# A helical minibinder against a DUF3850 domain-containing protein

The starting design is a 70-residue minibinder modelled with its first and third helices against the strands and loops of a DUF3850 domain-containing protein.

Target sequence: MTTHYLKIDSHWYELLSDGIKTHEVRRGDRDFQKGDQIYFKVGSSERIVYRPWTITHVLHHWIGVADGYVVLSLEHPEKARREREYEARGRRNLKLRRSNAALRGVITRLRNQTGGQG

Starting binder sequence: MDPEAQADRINALLKRVDADEAIRLLRSFIRDLKRRIRRRRGRPRSEEDEAMDDLLPFLKAALKFAEDDQ

Modelled complex:
Amino acid sequence: MTTHYLKIDSHWYELLSDGIKTHEVRRGDRDFQKGDQIYFKVGSSERIVYRPWTITHVLHHWIGVADGYVVLSLEHPEKARREREYEARGRRNLKLRRSNAALRGVITRLRNQTGGQG
Amino acid sequence: MDPEAQADRINALLKRVDADEAIRLLRSFIRDLKRRIRRRRGRPRSEEDEAMDDLLPFLKAALKFAEDDQ
């Protein structure tokens, strides 16, 4: 397993992060392999993304892809976490106005419902 | 400590310094963290230990980017 360090435009990174874009086309100037990781630096914000992405597939020598380029299939490191966060965010939108006492009440109701809201 | 919040603080710090200072600070922090990990070898890790250890790959990535920018 090798780790790669790539710069990316903010617009493209936002699409990756939102799950709209799942791949990157890159010059094959290094040995990209399935299972390798990529740390991104988002150029517009000059921010190094905390968690690496994983290469799940490398498409070589495909008709319609220019010579010297590869297509990297990528998996968001927090895809499952983001799905859990999205579900929790829906619940948080209902609870954005709550106090600590209200939060404790919600926890109690969720436990009584055997976590059915979780 | 939340390692993602620490990463945000590190990103903010790196915007305030030039590449030479960034490299120096990152190397120092990486060295200190590696030393902490070594001192714990063979002992159970707390959740805080795991969170701090999780910063190591990020710090190495930040260092690599800073070195490439020189």

On helix 1, P3, E4 and A7 rest on target Y50, while N11 and K15 hydrogen-bond to the backbone of target I48 and S45. On helix 3, F58, A61, K64 and F65 cover a largely hydrophobic stretch from target Y50 to Y5, and D69 pairs with target K7 and K41.

All structures and effects on binding here are computed, not measured. Each trial changes the baseline, the best binder so far.

## Trial 1

E4→D/K64→P alters a glutamate lying on target Y50, near the like-charged E78, and a lysine lying on target Y5. In a word, the prediction is worse, and by far. No reliable pose emerges. Proline probably disrupts helix 3, though the shortened acid may contribute.

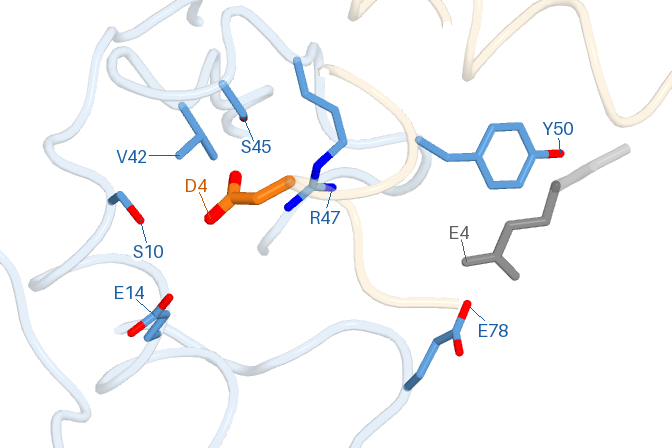
E4→D overlaid on the earlier pose near target R47, Y50 and E78, with the old side chain gray, the new one orange and target residues blue. These views use one predicted model apiece and draw its polar contacts as dashes; the text counts only contacts that most of the models share.

## Trial 2

In L55→F/K64→H, the leucine only grazes target Y50 and the lysine rests on target Y5. The predicted interaction gains strength, making this variant the baseline. F55 lies against Y50, and H64 keeps the Y5 contact. The pose shifts: binder D54 trades its backbone hydrogen bond to Y50 for a salt bridge with target R51, and binder P57 meets target Y39. Rings plausibly suit both tyrosines, but neither change can be credited alone.

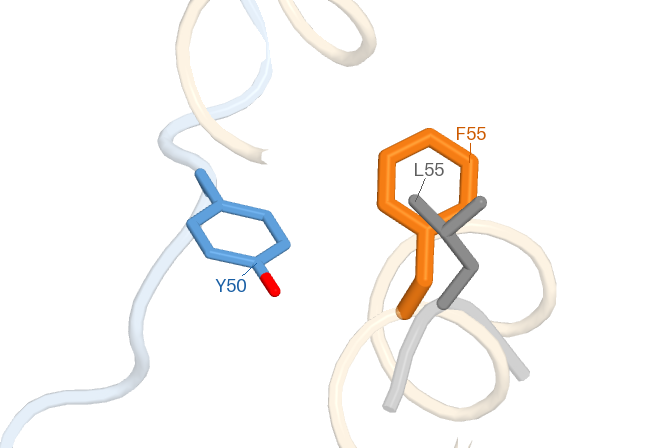
L55→F beside target Y50.

## Trial 3

D54→A/D68→E removes the aspartate paired with target R51 and lengthens one with no steady partner. Calculations indicate little effect on complex formation, so the baseline stays. In a shifted pose, A54 brushes target Y39, Y50 and R51, E68 brushes target K7, and binder F65 gains contact with K7. The lost bridge seems dispensable here, or its loss is offset.

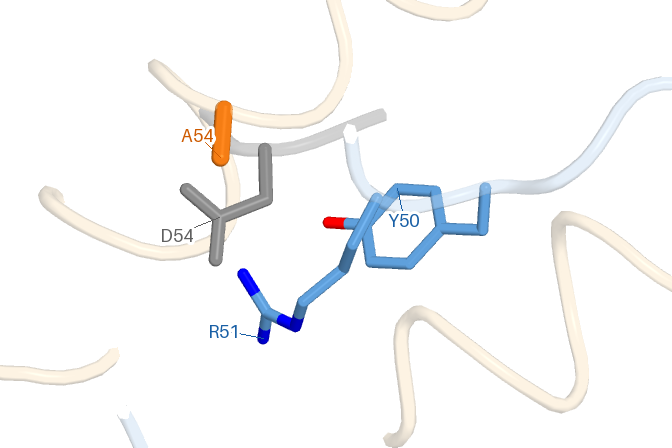
D54→A with target Y50 and R51.

## Trial 4

E4→R/D54→A replaces two acids that pair with target R51 in the baseline; E4 also rests on target Y50. Predicted binding goes down, and the variant is set aside. The pose moves, R4 finds no steady partner, and A54 scarcely reaches Y50 and R51. Leaving R51 without either acid may cost more than removing one.

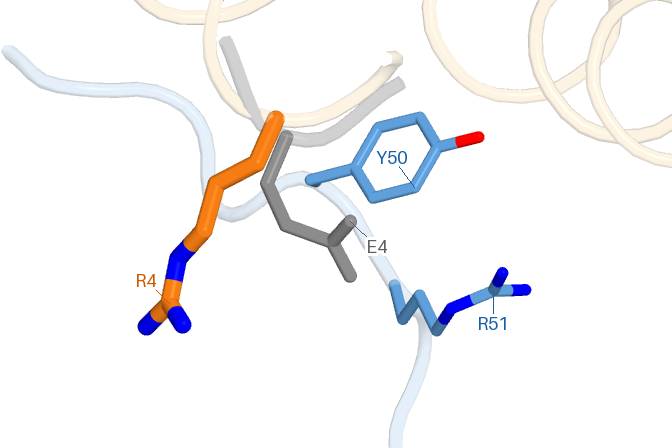
E4→R with target Y50 and R51.

## Trial 5

E4→R/D18→S again replaces the glutamate on target Y50 and R51, now alongside a loop aspartate with no steady contact. The predicted effect is best summed up as neutral, and neither change is kept. R4 sits near the like-charged R51 but bridges to target E78, while S18 remains unengaged. The new bridge and the retained binder D54 may explain the contrast with trial 4.

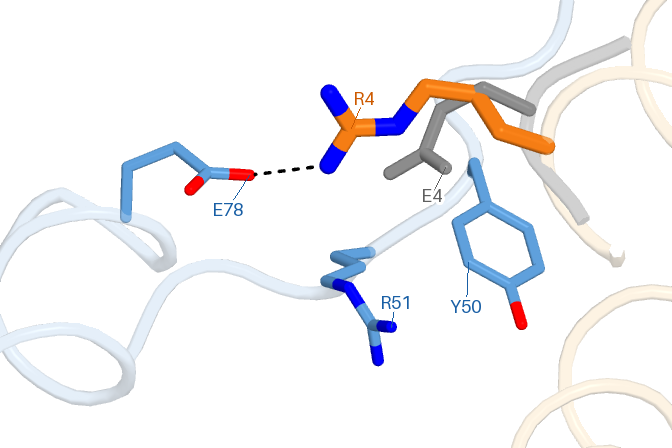
E4→R among target Y50, R51 and E78.

## Trial 6

P3→G/P57→G removes prolines that rest on target Y50 and Y39, respectively. The modelled interaction is stronger, and both glycines enter the baseline. Each barely reaches its tyrosine; binder E4 also loses its bridge to target R51, and binder F55 eases off Y50. These thinner contacts do not explain the gain. Removing a proline from within helix 3 may relieve backbone strain, but that change is not tested alone.

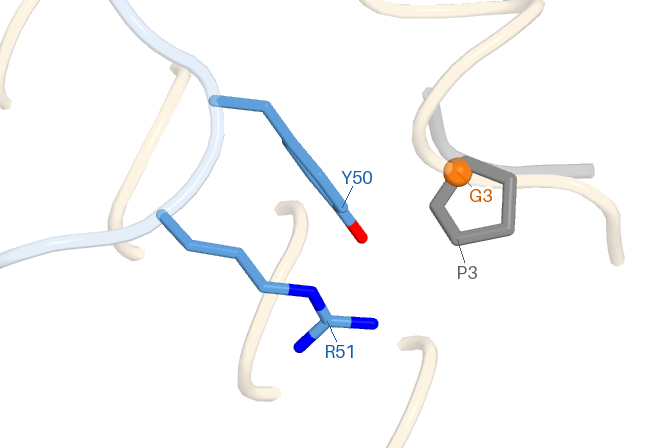
P3→G near target Y50 and R51.

## Trial 7

A51→S/A61→T puts hydroxyls on an alanine grazing target Y50 and another seated on target Y5 and Y39. Calculations indicate that this disfavors the complex, so both alanines stay. S51 remains marginal, while T61 additionally reaches target I48, as does binder N11. Binder F65 exchanges target F40 for K7, and binder D69 loses its K7 bridge. The branched threonine may crowd its neighbours.

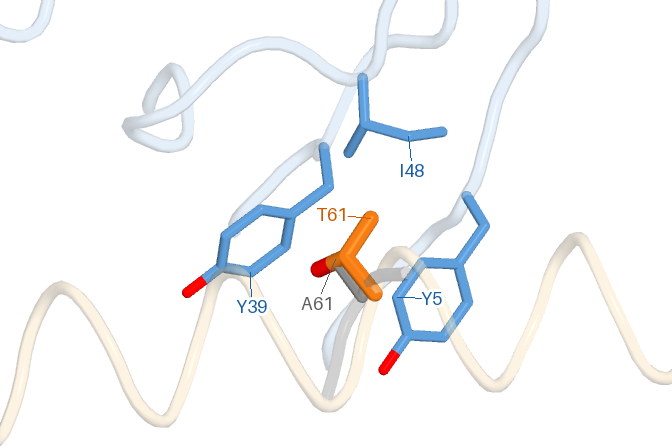
A61→T among target Y5, Y39 and I48.

## Trial 8

K15→R/F55→Y changes the lysine hydrogen-bonded to the backbone of target S45 and the phenylalanine now skimming target Y50. Predicted binding is flat, leaving the baseline in place. R15 only brushes S45, and Y55 stays at the fringe of Y50. The lost hydrogen bond appears to matter little.

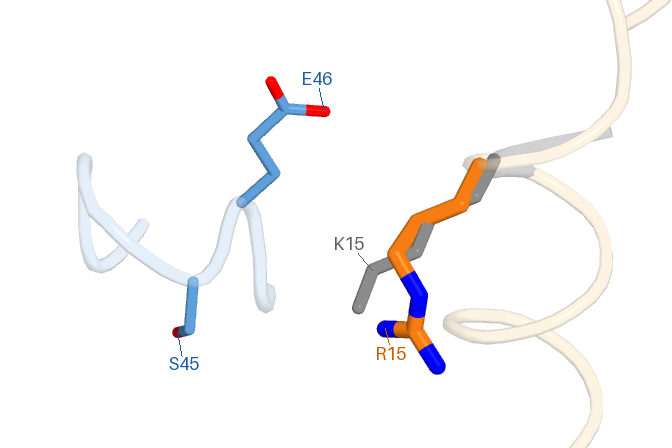
K15→R beside target S45 and E46.

## Trial 9

F58→K/H64→Q replaces the ring covering target I48, V49 and Y50 and the histidine on target Y5. The predicted verdict is much worse, and the pair is dropped. The model cannot place the binder with confidence. A charged lysine on that hydrophobic patch is the likelier cause, although this trial cannot separate the changes.

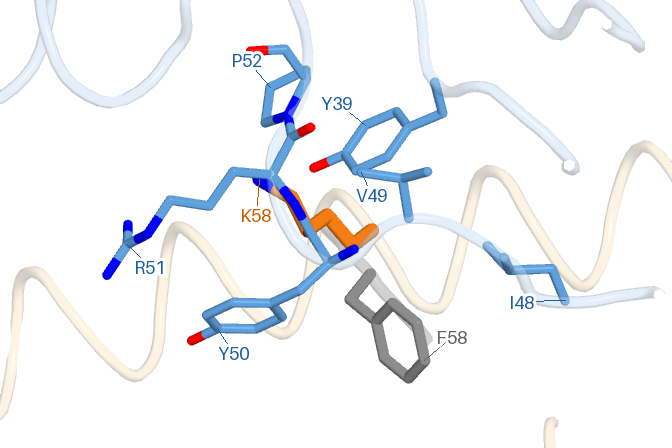
F58→K overlaid on the earlier pose near target I48, V49 and Y50.

## Trial 10

In N11→L/F65→Y, the asparagine lies on target R47 and bonds to the I48 backbone, while the phenylalanine nestles among target Y5, L6, F40, K41 and I48. The predicted interaction loses a great deal of strength, and the baseline stands. No dependable pose is found. Leucine's side chain cannot hydrogen-bond, and tyrosine's hydroxyl may not fit the pocket; either could be responsible.

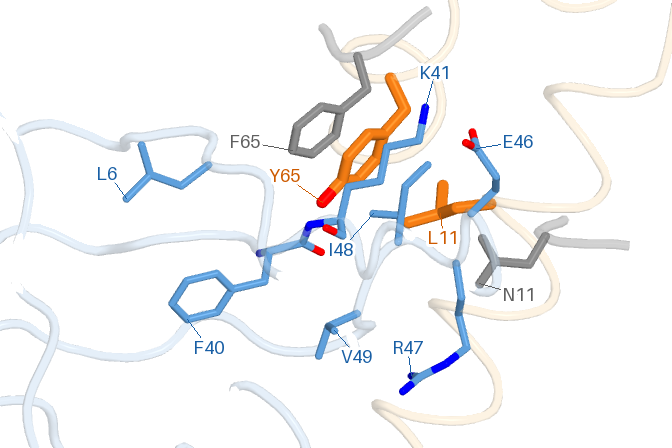
N11→L/F65→Y overlaid on the earlier pose near target L6, F40, K41, R47 and I48.

## Trial 11

A61→S/F65→L changes the alanine on target Y5 and Y39 together with the ring in the neighbouring pocket. Calculations indicate that complex formation is strongly disfavored, so neither is adopted. S61 keeps both tyrosines, but L65 retains only target Y5, K41 and I48, losing L6 and F40. Binder D69 loses its bridges to target K7 and K41. Closer packing of binder D54 and F55 around target Y50 apparently cannot compensate for an underfilled pocket.

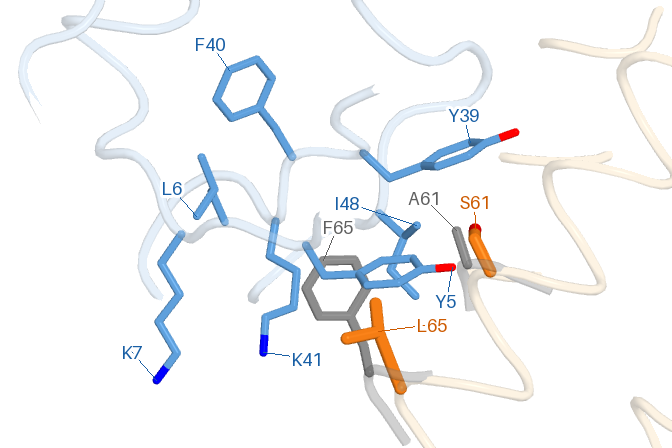
A61→S/F65→L with target Y5, L6, Y39, F40, K41 and I48.

## Trial 12

D2→N/H64→Q alters a loop aspartate with no steady partner and the histidine on target Y5. Predicted binding holds level, and the baseline is unchanged. N2 stays free, and Q64 still lies on Y5. Position 64 seems not to need a ring, which points to F58→K as the liability in trial 9.

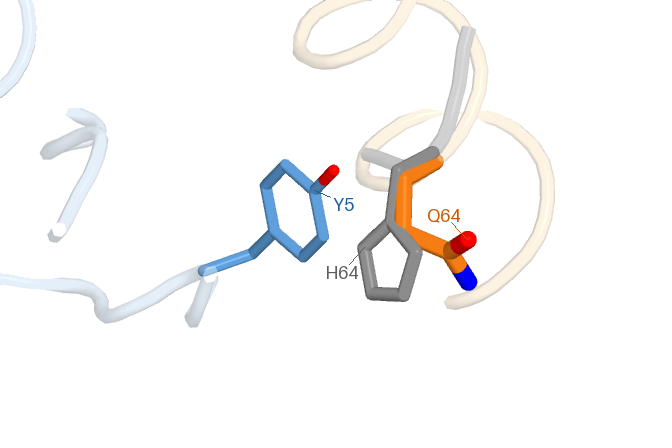
H64→Q beside target Y5.

## Trial 13

E4→Y/G57→R enlarges the glutamate on target Y50 and the glycine skimming target Y39. In a word, the prediction is neutral, so neither is carried forward. In a shifted pose, Y4 lies against target Y50 and R51 and hydrogen-bonds to R51 and E78, while R57 hardly reaches Y39. The richer contacts bring no evident gain, perhaps because this edge is exposed to water.

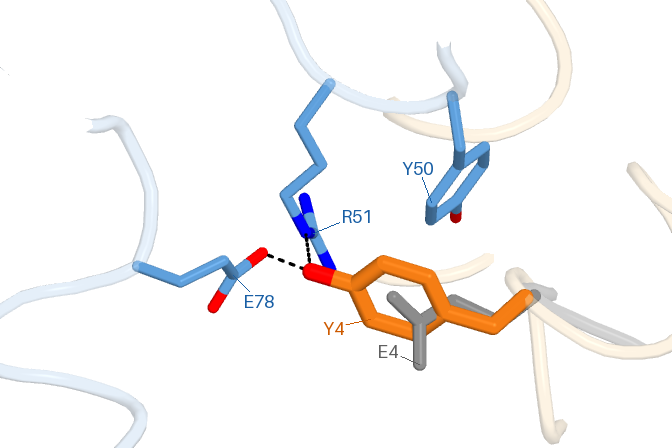
E4→Y with target Y50, R51 and E78, the old binder overlaid on the new pose.

## Trial 14

F55→M/F58→R replaces one ring at the fringe of target Y50 and another spanning target I48, V49 and Y50. The modelled interaction is far weaker, and both rings stay. The binder has no credible placement. As in trial 9, a positive charge at 58 probably suits the hydrophobic patch poorly, especially with target R51 nearby.

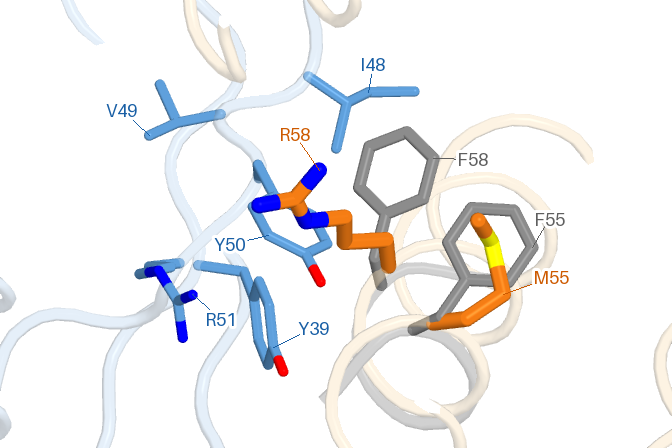
F55→M/F58→R overlaid on the earlier pose near target I48, V49, Y50 and R51.

## Trial 15

F55→Y/H64→Q revisits the residues skimming target Y50 and resting on target Y5. Calculations indicate a neutral effect on complex formation, so the baseline remains. Y55 settles against Y50, and Q64 maintains the Y5 contact. Consistent with trials 8 and 12, both positions seem to tolerate these polar substitutes.

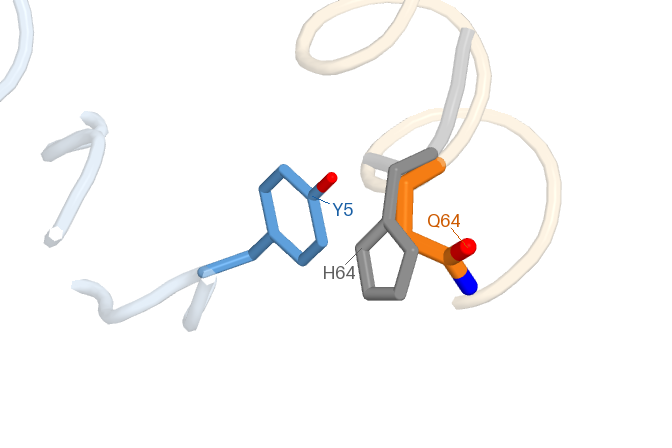
H64→Q against target Y5.

## Trial 16

A51→G/F65→L trims the alanine grazing target Y50 and the ring among target Y5, L6, F40, K41 and I48. Predicted binding falls, and the changes are discarded. G51 stays peripheral and binder F55 closes on Y50, but L65 again misses L6 and F40. The repeated loss suggests that leucine is too small, while the milder drop than in trial 11 may reflect the retained binder A61 and D69 bridges.

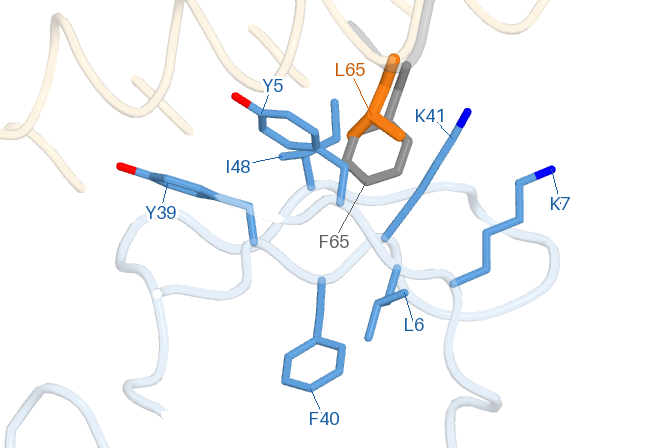
F65→L with target Y5, L6, F40, K41 and I48.

## The resulting design and what the target favors

The best design comes from trial 6 and carries P3→G/L55→F/P57→G/K64→H. It is predicted to bind far better than the start, with a confidently modelled interface that also pairs binder E50 with target R84.

Final binder sequence: MDGEAQADRINALLKRVDADEAIRLLRSFIRDLKRRIRRRRGRPRSEEDEAMDDFLGFLKAALHFAEDDQ

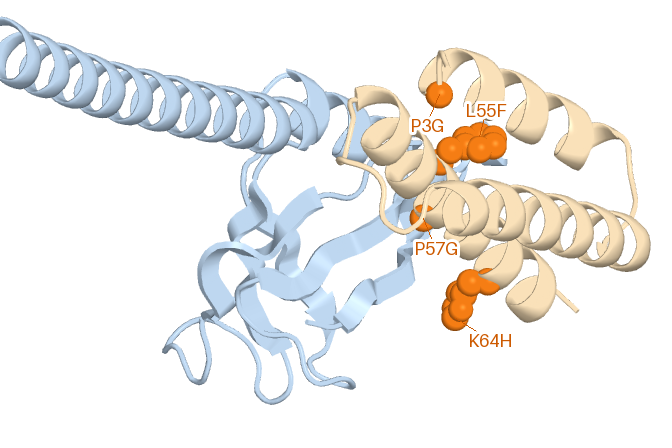
The final complex, with the target pale blue, the binder pale orange and side chains that differ from the start as orange spheres.

The predictions favor a hydrophobic face on helix 3: phenylalanine at 58 over target I48, V49 and Y50, a small alanine at 61 against target Y5 and Y39, and phenylalanine at 65 reaching target L6 and F40. Around it, they favor keeping N11 for the target's I48 backbone, D69 for target K7 and K41, and an acid such as D54 near target R51. Binder positions 4, 15, 55 and 64 allow more variety, with phenylalanine or tyrosine at 55 and histidine or glutamine at 64 serving about equally.

The predictions argue against proline within helix 3, positive charge at 58, hydroxyl-bearing residues at 61, and leucine or tyrosine at 65. Because every change came paired with another, these preferences remain inferences, best supported where a pattern recurs, as at 58 and 65.